Mutating a minibinder against a Synechococcales nucleotidyltransferase

The target is a nucleotidyltransferase from Synechococcales, or possibly one domain of it: MELEELGLIQAFEFTHELSWLLIRDFLVDQGVAGISGSRDAVREAVVRQLLPQGDETVWMAMIRSRNLTSHPYNPAVAREIADLIVHRYGLAFQQLSGVMLERASSR

The starting binder is: MTLEEILEEAKEMRERARERYREVKELLEEAREERRRYGRDERGPSERFLERLADALEWFIKMLEALIEYLEEAIEEEEQ

Predicted structure:
Amino acid sequence: MELEELGLIQAFEFTHELSWLLIRDFLVDQGVAGISGSRDAVREAVVRQLLPQGDETVWMAMIRSRNLTSHPYNPAVAREIADLIVHRYGLAFQQLSGVMLERASSR
Amino acid sequence: MTLEEILEEAKEMRERARERYREVKELLEEAREERRRYGRDERGPSERFLERLADALEWFIKMLEALIEYLEEAIEEEEQ
């Protein structure tokens, strides 16, 4: 259980990092300047309808969850992140990957 | 939703992510072949974007695999 929980946390950390960098790269390619962090990327993506408005709160919650993983290992944090992936974050990542693939395919 | 239903959703999501990953890898190989055909050394913007998308999908799949293991353990614990 502890090893699986550590693997889940690590994979969440990388998935979140790569996802917001993907959003940033897309926006920069569209000519958007001044994106300095994940909050900026998410907000601009919502403005430009890359992300649905309802997803903004989900992506902001991911930032909080990511910050929680910077502390020493805590089983309660792993359980919280697993619950959030099940109910919120997995769908947000799935939706993003679909949008990005669609945009890449139609170029 | 029951844990079993949540587990099935996670597995379906993983399979969809795997399909997307395969499609991205095909597009990426096409971009790499085109670059080689024209003798270019540097990756173009589309190739770089596809590489980052592939990396994101790879880790998303790993996250779902870890989640599935976590859920399977949780189901076993409830049955005891």
């Amino acid at each position: 259980m502890e090893l699986e929980e550590l693997g889940l946390i690590q994979a969440f950390e990388f998935t979140h990092e790569l996802s917001w960098l993907l959003i940033r790269d897309f926006l920069v390619d569209q000519g958007v300047a001044g994106i300095s962090g994940s909050r900026d990327a998410v907000r601009e993506a919502v403005v430009r309808q890359l992300l649905p408005q309802g997803d903004e709160t989900v992506w902001m919650a991911m930032i909080r969850s990511r910050n929680l993983t910077s502390h020493p290992y805590n089983p309660a944090v792993a359980r919280e992140i697993a619950d959030l992936i099940v109910h919120r974050y997995g769908l947000a990542f799935q939706q993003l990957s679909g949008v990005m693939l669609e945009r890449a395919s139609s170029r | 939703m029951t844990l079993e239903e949540i587990l099935e959703e996670a597995k379906e999501m993983r399979e969809r992510a795997r399909e997307r990953y395969r499609e991205v890898k095909e597009l990426l190989e096409e971009a790499r072949e085109e670059r080689r055909r024209y003798g270019r050394d540097e990756r173009g913007p589309s190739e770089r974007f596809l590489e980052r998308l592939a990396d994101a999908l790879e880790w998303f799949i790993k996250m779902l695999e870890a989640l599935i293991e976590y859920l399977e353990e949780a189901i076993e614990e409830e049955e005891q």

Every structure and binding effect described here is predicted by computation, not measured.

The first variant carries E23D and F60M. In the starting binder, our initial incumbent, E23 rests against target L101, while F60 contacts target T15, G90, F93 and Q94. Predicted affinity holds steady. D23 still reaches L101, and M60 gives up only G90, so a flexible hydrophobic side chain seems able to replace the ring.

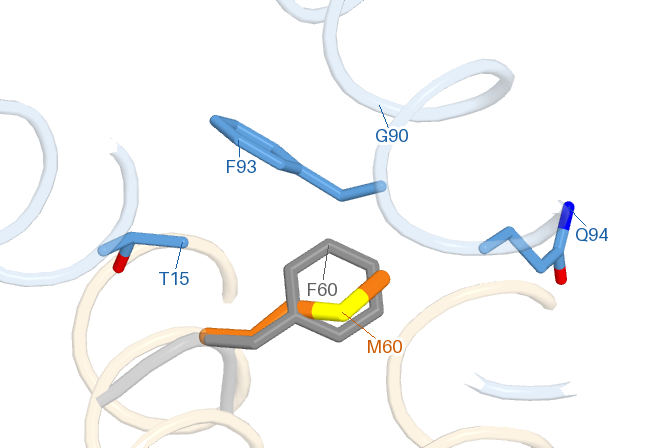
F60M beside target T15, G90, F93 and Q94, with the old side chain gray, the new one orange and target residues blue. Only one of the repeated predictions is pictured each time, with dashes for its possible hydrogen bonds; only those that persist from model to model count as bonds in the text.

Next come R16T and R52W. R16, on the binder's first helix, hydrogen-bonds to target Q94, and R52, on the second, forms a salt bridge with target D25. This variant ranks far lower. T16 only grazes Q94, and W52 lies against target L18 and L21. The lost charge pairing is a plausible cause, although the two mutations are not separated here.

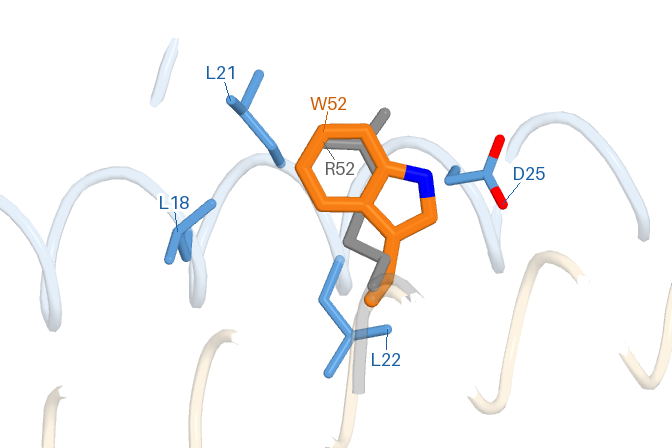
R52W with target L18, L21, L22 and D25.

Now F60M, at the site facing target T15 and F93, is paired with K62Y, where the lysine just brushes target A11. The ranking is essentially unchanged. M60 keeps its contact with F93, and Y62 stays at the margin, where a ring apparently finds little to cover.

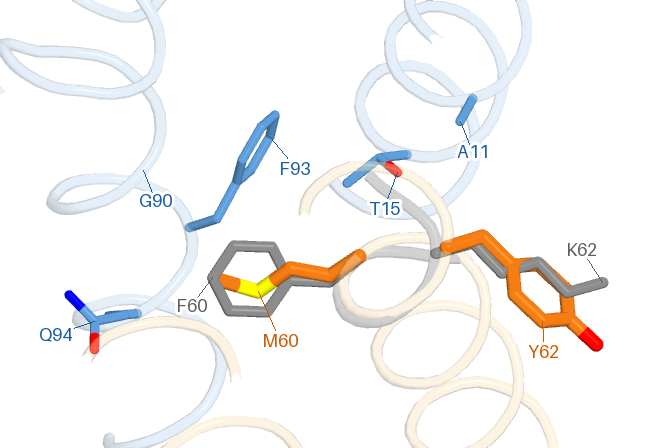
F60M and K62Y near target A11, T15, G90, F93 and Q94.

Consider R20S with L27I. R20 hydrogen-bonds to target S97 and the backbone of Q94, and lies along G98 and L101; L27 skims target L101 and S105. The variant ties with the incumbent. I27 remains peripheral and S20 loses both hydrogen bonds, which may be worth little because water competes for exposed polar groups.

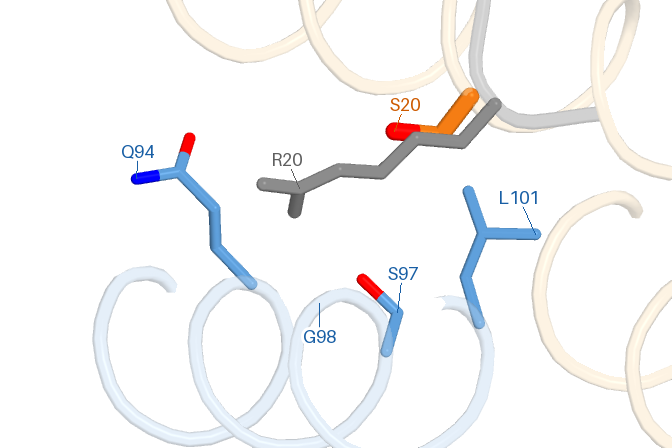
R20S with target Q94, S97, G98 and L101.

The next pair is V24R and Y70D. V24 hardly reaches target L101, whereas Y70 covers target M1, E5, R79 and A82. Predicted affinity falls sharply. The complex cannot be modelled reliably, so we have no new contacts to read. Replacing a broad ring with a carboxylate near target E5 could be costly, but R24 may also disturb the binder.

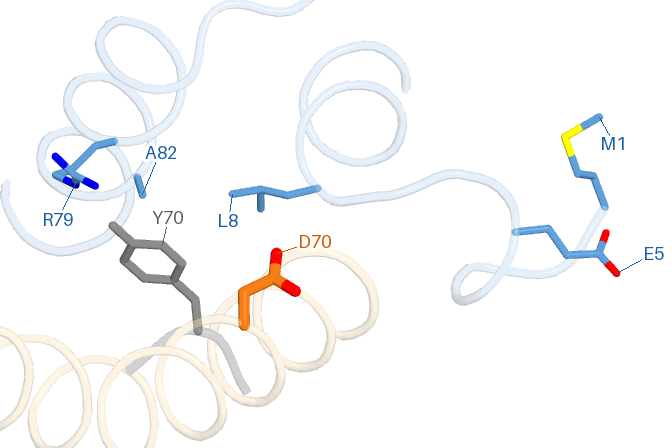
Y70D with target M1, E5, L8, R79 and A82.

I6L and M13E both alter the first helix, where I6 touches target V86 and M13 touches target G90 and Q94. There is no appreciable change in rank. L6 preserves the V86 contact, and E13 retains only G90. Neighboring contacts rearrange, perhaps absorbing the difference.

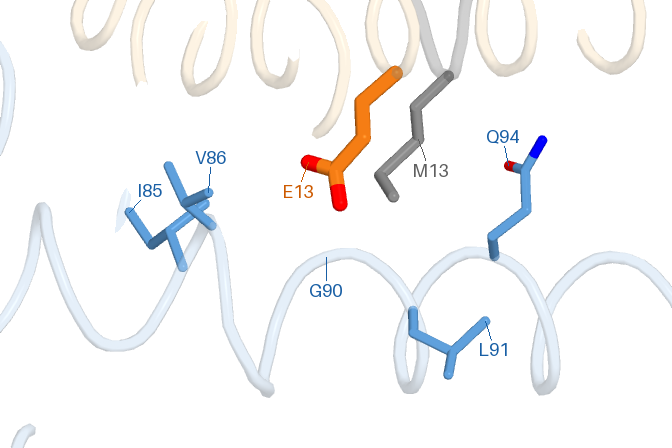
M13E among target I85, V86, G90, L91 and Q94.

L27N and L71K replace two leucines, the first at the fringe of target L101 and S105, the second against target V86. Predicted affinity stays level. N27 meets L101 and hydrogen-bonds to S105, while K71 trades V86 for a salt bridge with target D83. The new polar contacts may simply offset lost packing.

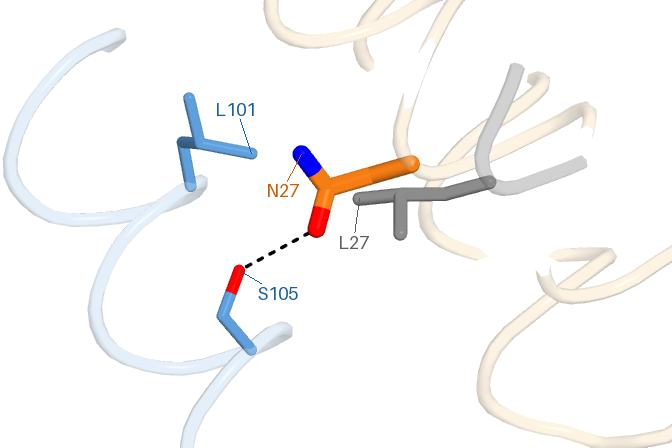
L27N beside target L101 and S105.

A56K and F60W enlarge residues one helical turn apart. A56 sits against target L18, and F60 against target T15, G90, F93 and Q94. The variant ranks well below the incumbent. K56 reaches target L18, L21 and L22 and pairs with D25, and W60 spreads onto L18. Meanwhile binder F49 loses target L22 and binder L57 loses target S97. Added bulk probably unseats the helix, though we cannot assign this to either mutation alone.

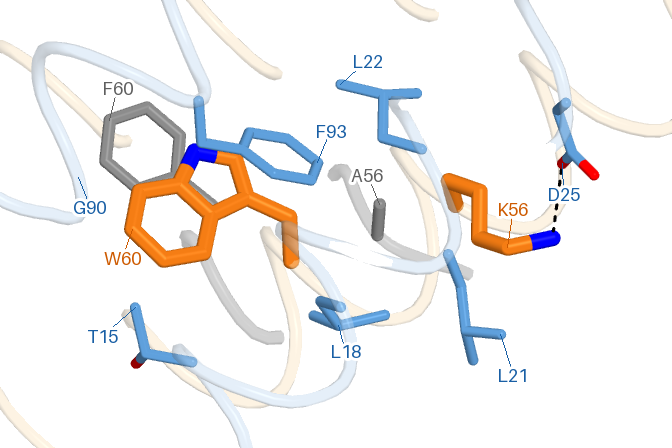
F60W and A56K with target T15, L18, L21, L22, D25, G90 and F93.

F60T shrinks the side chain facing target T15 and F93, and E73S removes an acid that touches target M1 and lies near E4. The result is a draw. T60 makes only faint contact, binder W59 and M63 pick up target T15, and S73 meets E4. Neighbors may compensate for the missing ring, or reduced charge repulsion may balance its loss.

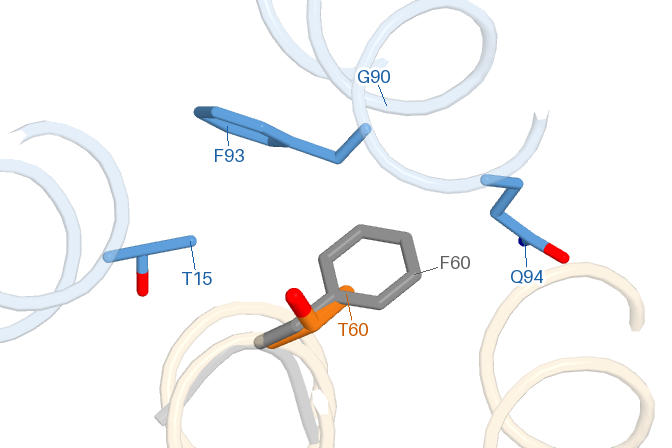
F60T with target T15, G90, F93 and Q94.

Take L53A with Y70F. L53 nestles among target L22, M100 and L101, and Y70 lies over target M1, E5, R79 and A82. Predicted affinity falls. F70 keeps all of the tyrosine's partners, but A53 reaches only L22, and binder R20 slips off target G98 and L101. Lost hydrophobic filling at 53 is the likelier cause, though the tyrosine hydroxyl could matter too.

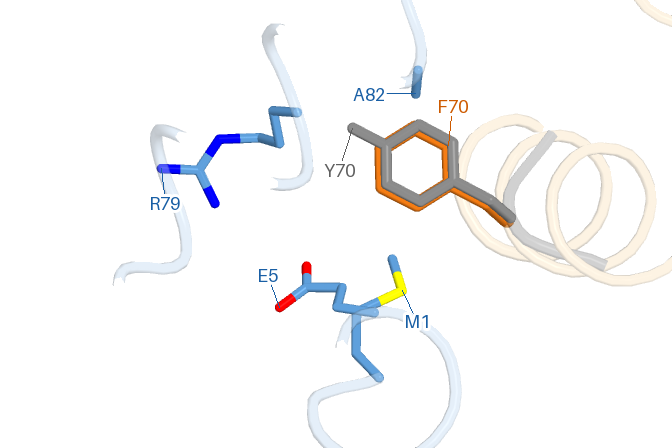
Y70F against target M1, E5, R79 and A82.

R16I and A66I change the arginine bonded to target Q94 and an alanine touching target L8. The variant ranks alongside the incumbent. I16 contacts Q94 without a hydrogen bond, and I66 extends to target E4 and G7, while binder E73 loses target M1. This edge seems to have room for bulk without clearly rewarding it.

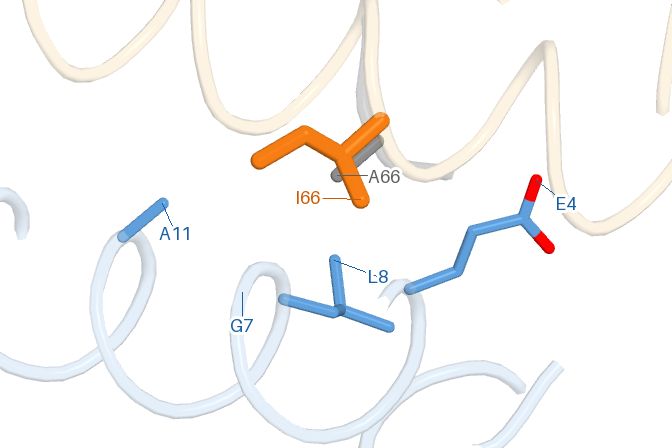
A66I with target E4, G7, L8 and A11.

In R20Y with E69D, the arginine starts out along target Q94, S97, G98 and L101, and the glutamate near the like charge of target E4. Predicted affinity shows no real shift. Y20 lies across S97, G98 and L101, and D69 draws back from E4. As with serine, position 20 appears to manage without the arginine's hydrogen bonds.

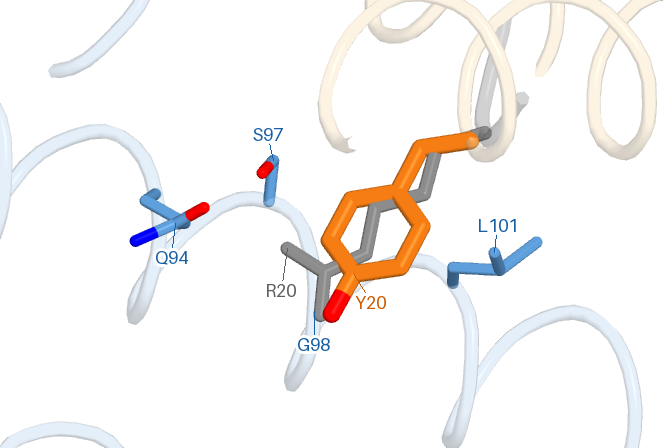
R20Y with target Q94, S97, G98 and L101.

R16T, which replaces a hydrogen-bond partner of target Q94, now accompanies S46F, at a second-helix position with no consistent target contact. Predicted affinity rises, and this variant becomes the incumbent, carrying both mutations forward. T16 again scarcely meets Q94, but F46 settles against target A104 and R107, and binder D55 gains target L18. The ring probably helps by covering unused surface. Since T16 is acceptable here, R52W looks more responsible for the earlier steep drop.

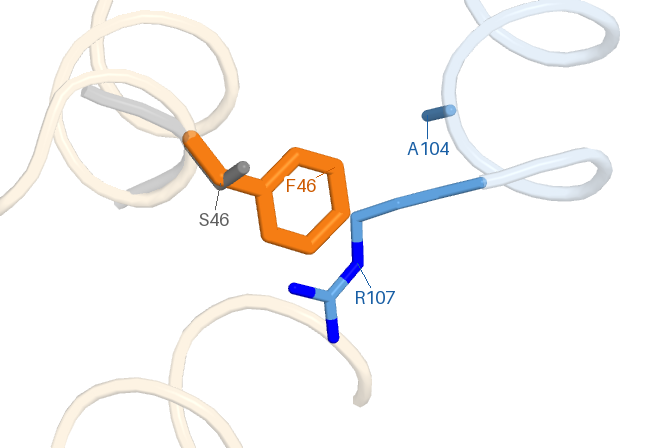
S46F beside target A104 and R107.

On this background come F60E and M63F. F60 faces target T15, G90, F93 and Q94, and M63 sits among target A11, F12, I85 and F93. The variant ranks higher and takes over as incumbent with both mutations. F63 keeps the methionine's partners and adds target L8 and G90, while E60 touches F93 and hydrogen-bonds to target S97. Binder P45 and F46 also engage target D29. A ring at 63 plausibly fills the hydrophobic hollow better, with a slimmer 60 making room, but neither mutation is tested alone.

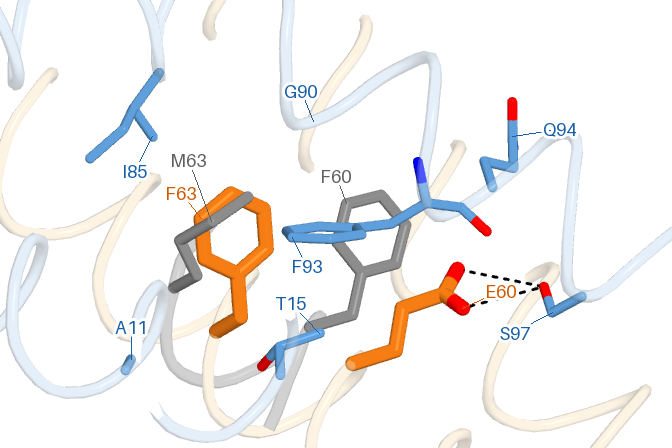
M63F and F60E with target A11, T15, I85, G90, F93, Q94 and S97.

Next are L71I and E77N, where the incumbent's leucine contacts target V86 and its glutamate target M1. The ranking does not budge. I71 keeps V86, while N77 has no lasting partner, suggesting that the contact with M1 contributes little.

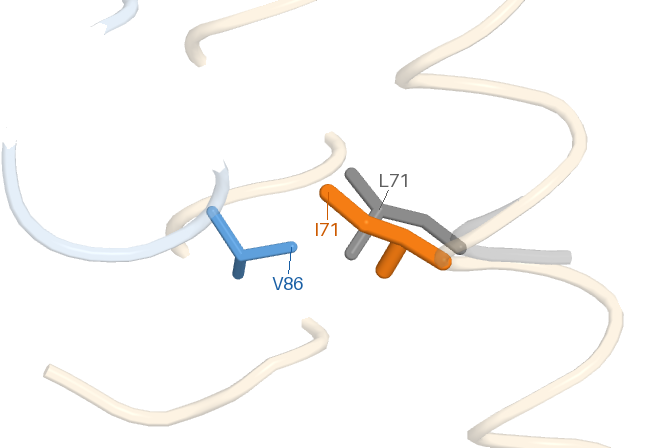
L71I beside target V86.

L67V shortens a side chain touching target L8 and V86, and E77I changes the one next to target M1. Predicted affinity is much as before. V67 keeps only L8, I77 stays on M1, and binder A74 joins it there. Small losses and gains may cancel.

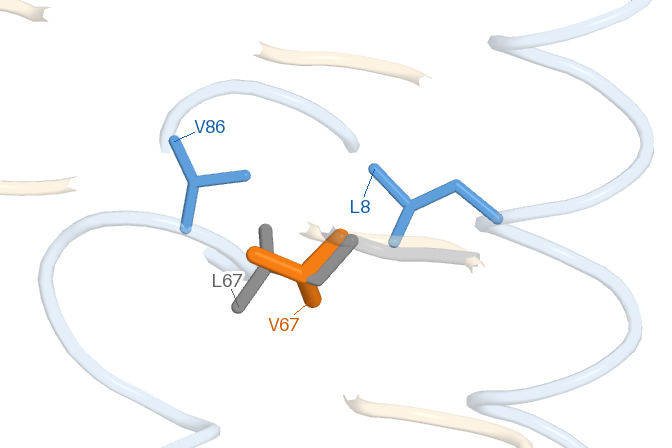
L67V with target L8 and V86.

I6L and E77F alter the residues resting on target V86 and M1, respectively. This variant is on a par with the incumbent. L6 holds V86, but F77 finds no stable contact. Presumably an added ring is useful only where a surface is placed to receive it.

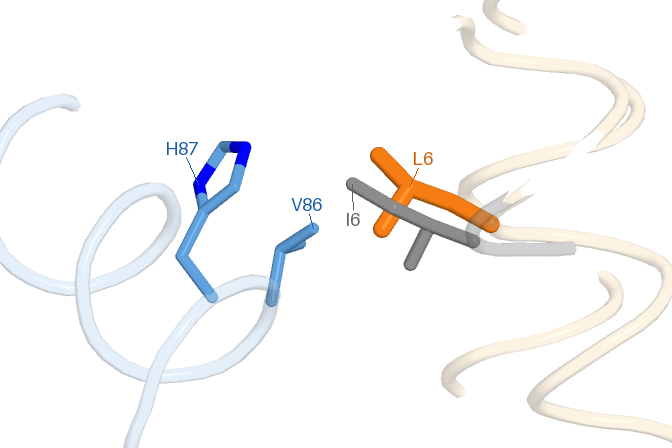
I6L near target V86 and H87.

The best design overall carries R16T, S46F, F60E and M63F, and it ranks higher than the start, with a confidently predicted interface: MTLEEILEEAKEMRETARERYREVKELLEEAREERRRYGRDERGPFERFLERLADALEWEIKFLEALIEYLEEAIEEEEQ

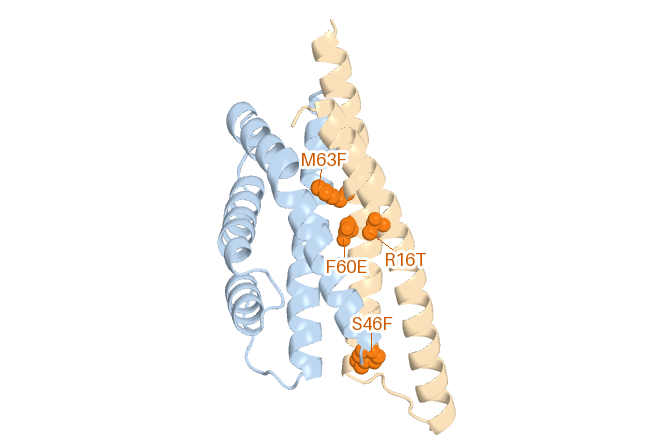
The final complex, with the target pale blue, the binder pale orange and side chains that differ from the start shown as orange spheres.

For this target, the predictions favor a hydrophobic stripe along the binder's second helix. They favor phenylalanine at 63, among target L8, A11, F12, I85, G90 and F93, and at 46, against target A104 and R107. The leading design also keeps F49 and L53 on target L22 and M100, W59 on target F14 and L18, and Y70 over target M1, E5 and A82, although 49 and 59 are never mutated. Its polar partners include R52 for target D25 and E60 for target S97.

Binder positions 6, 16, 20, 27, 71 and 77 accept varied side chains, and 60 tolerates smaller ones. Predicted affinity falls in variants that remove the charge at 52, truncate 53, enlarge 56 and 60 together, or put an acid at 70 alongside arginine at 24. Because every mutation comes with a partner, these lessons remain inferences. The predictions favor filling vacant surface while avoiding extra bulk where the helix already lies close to the target.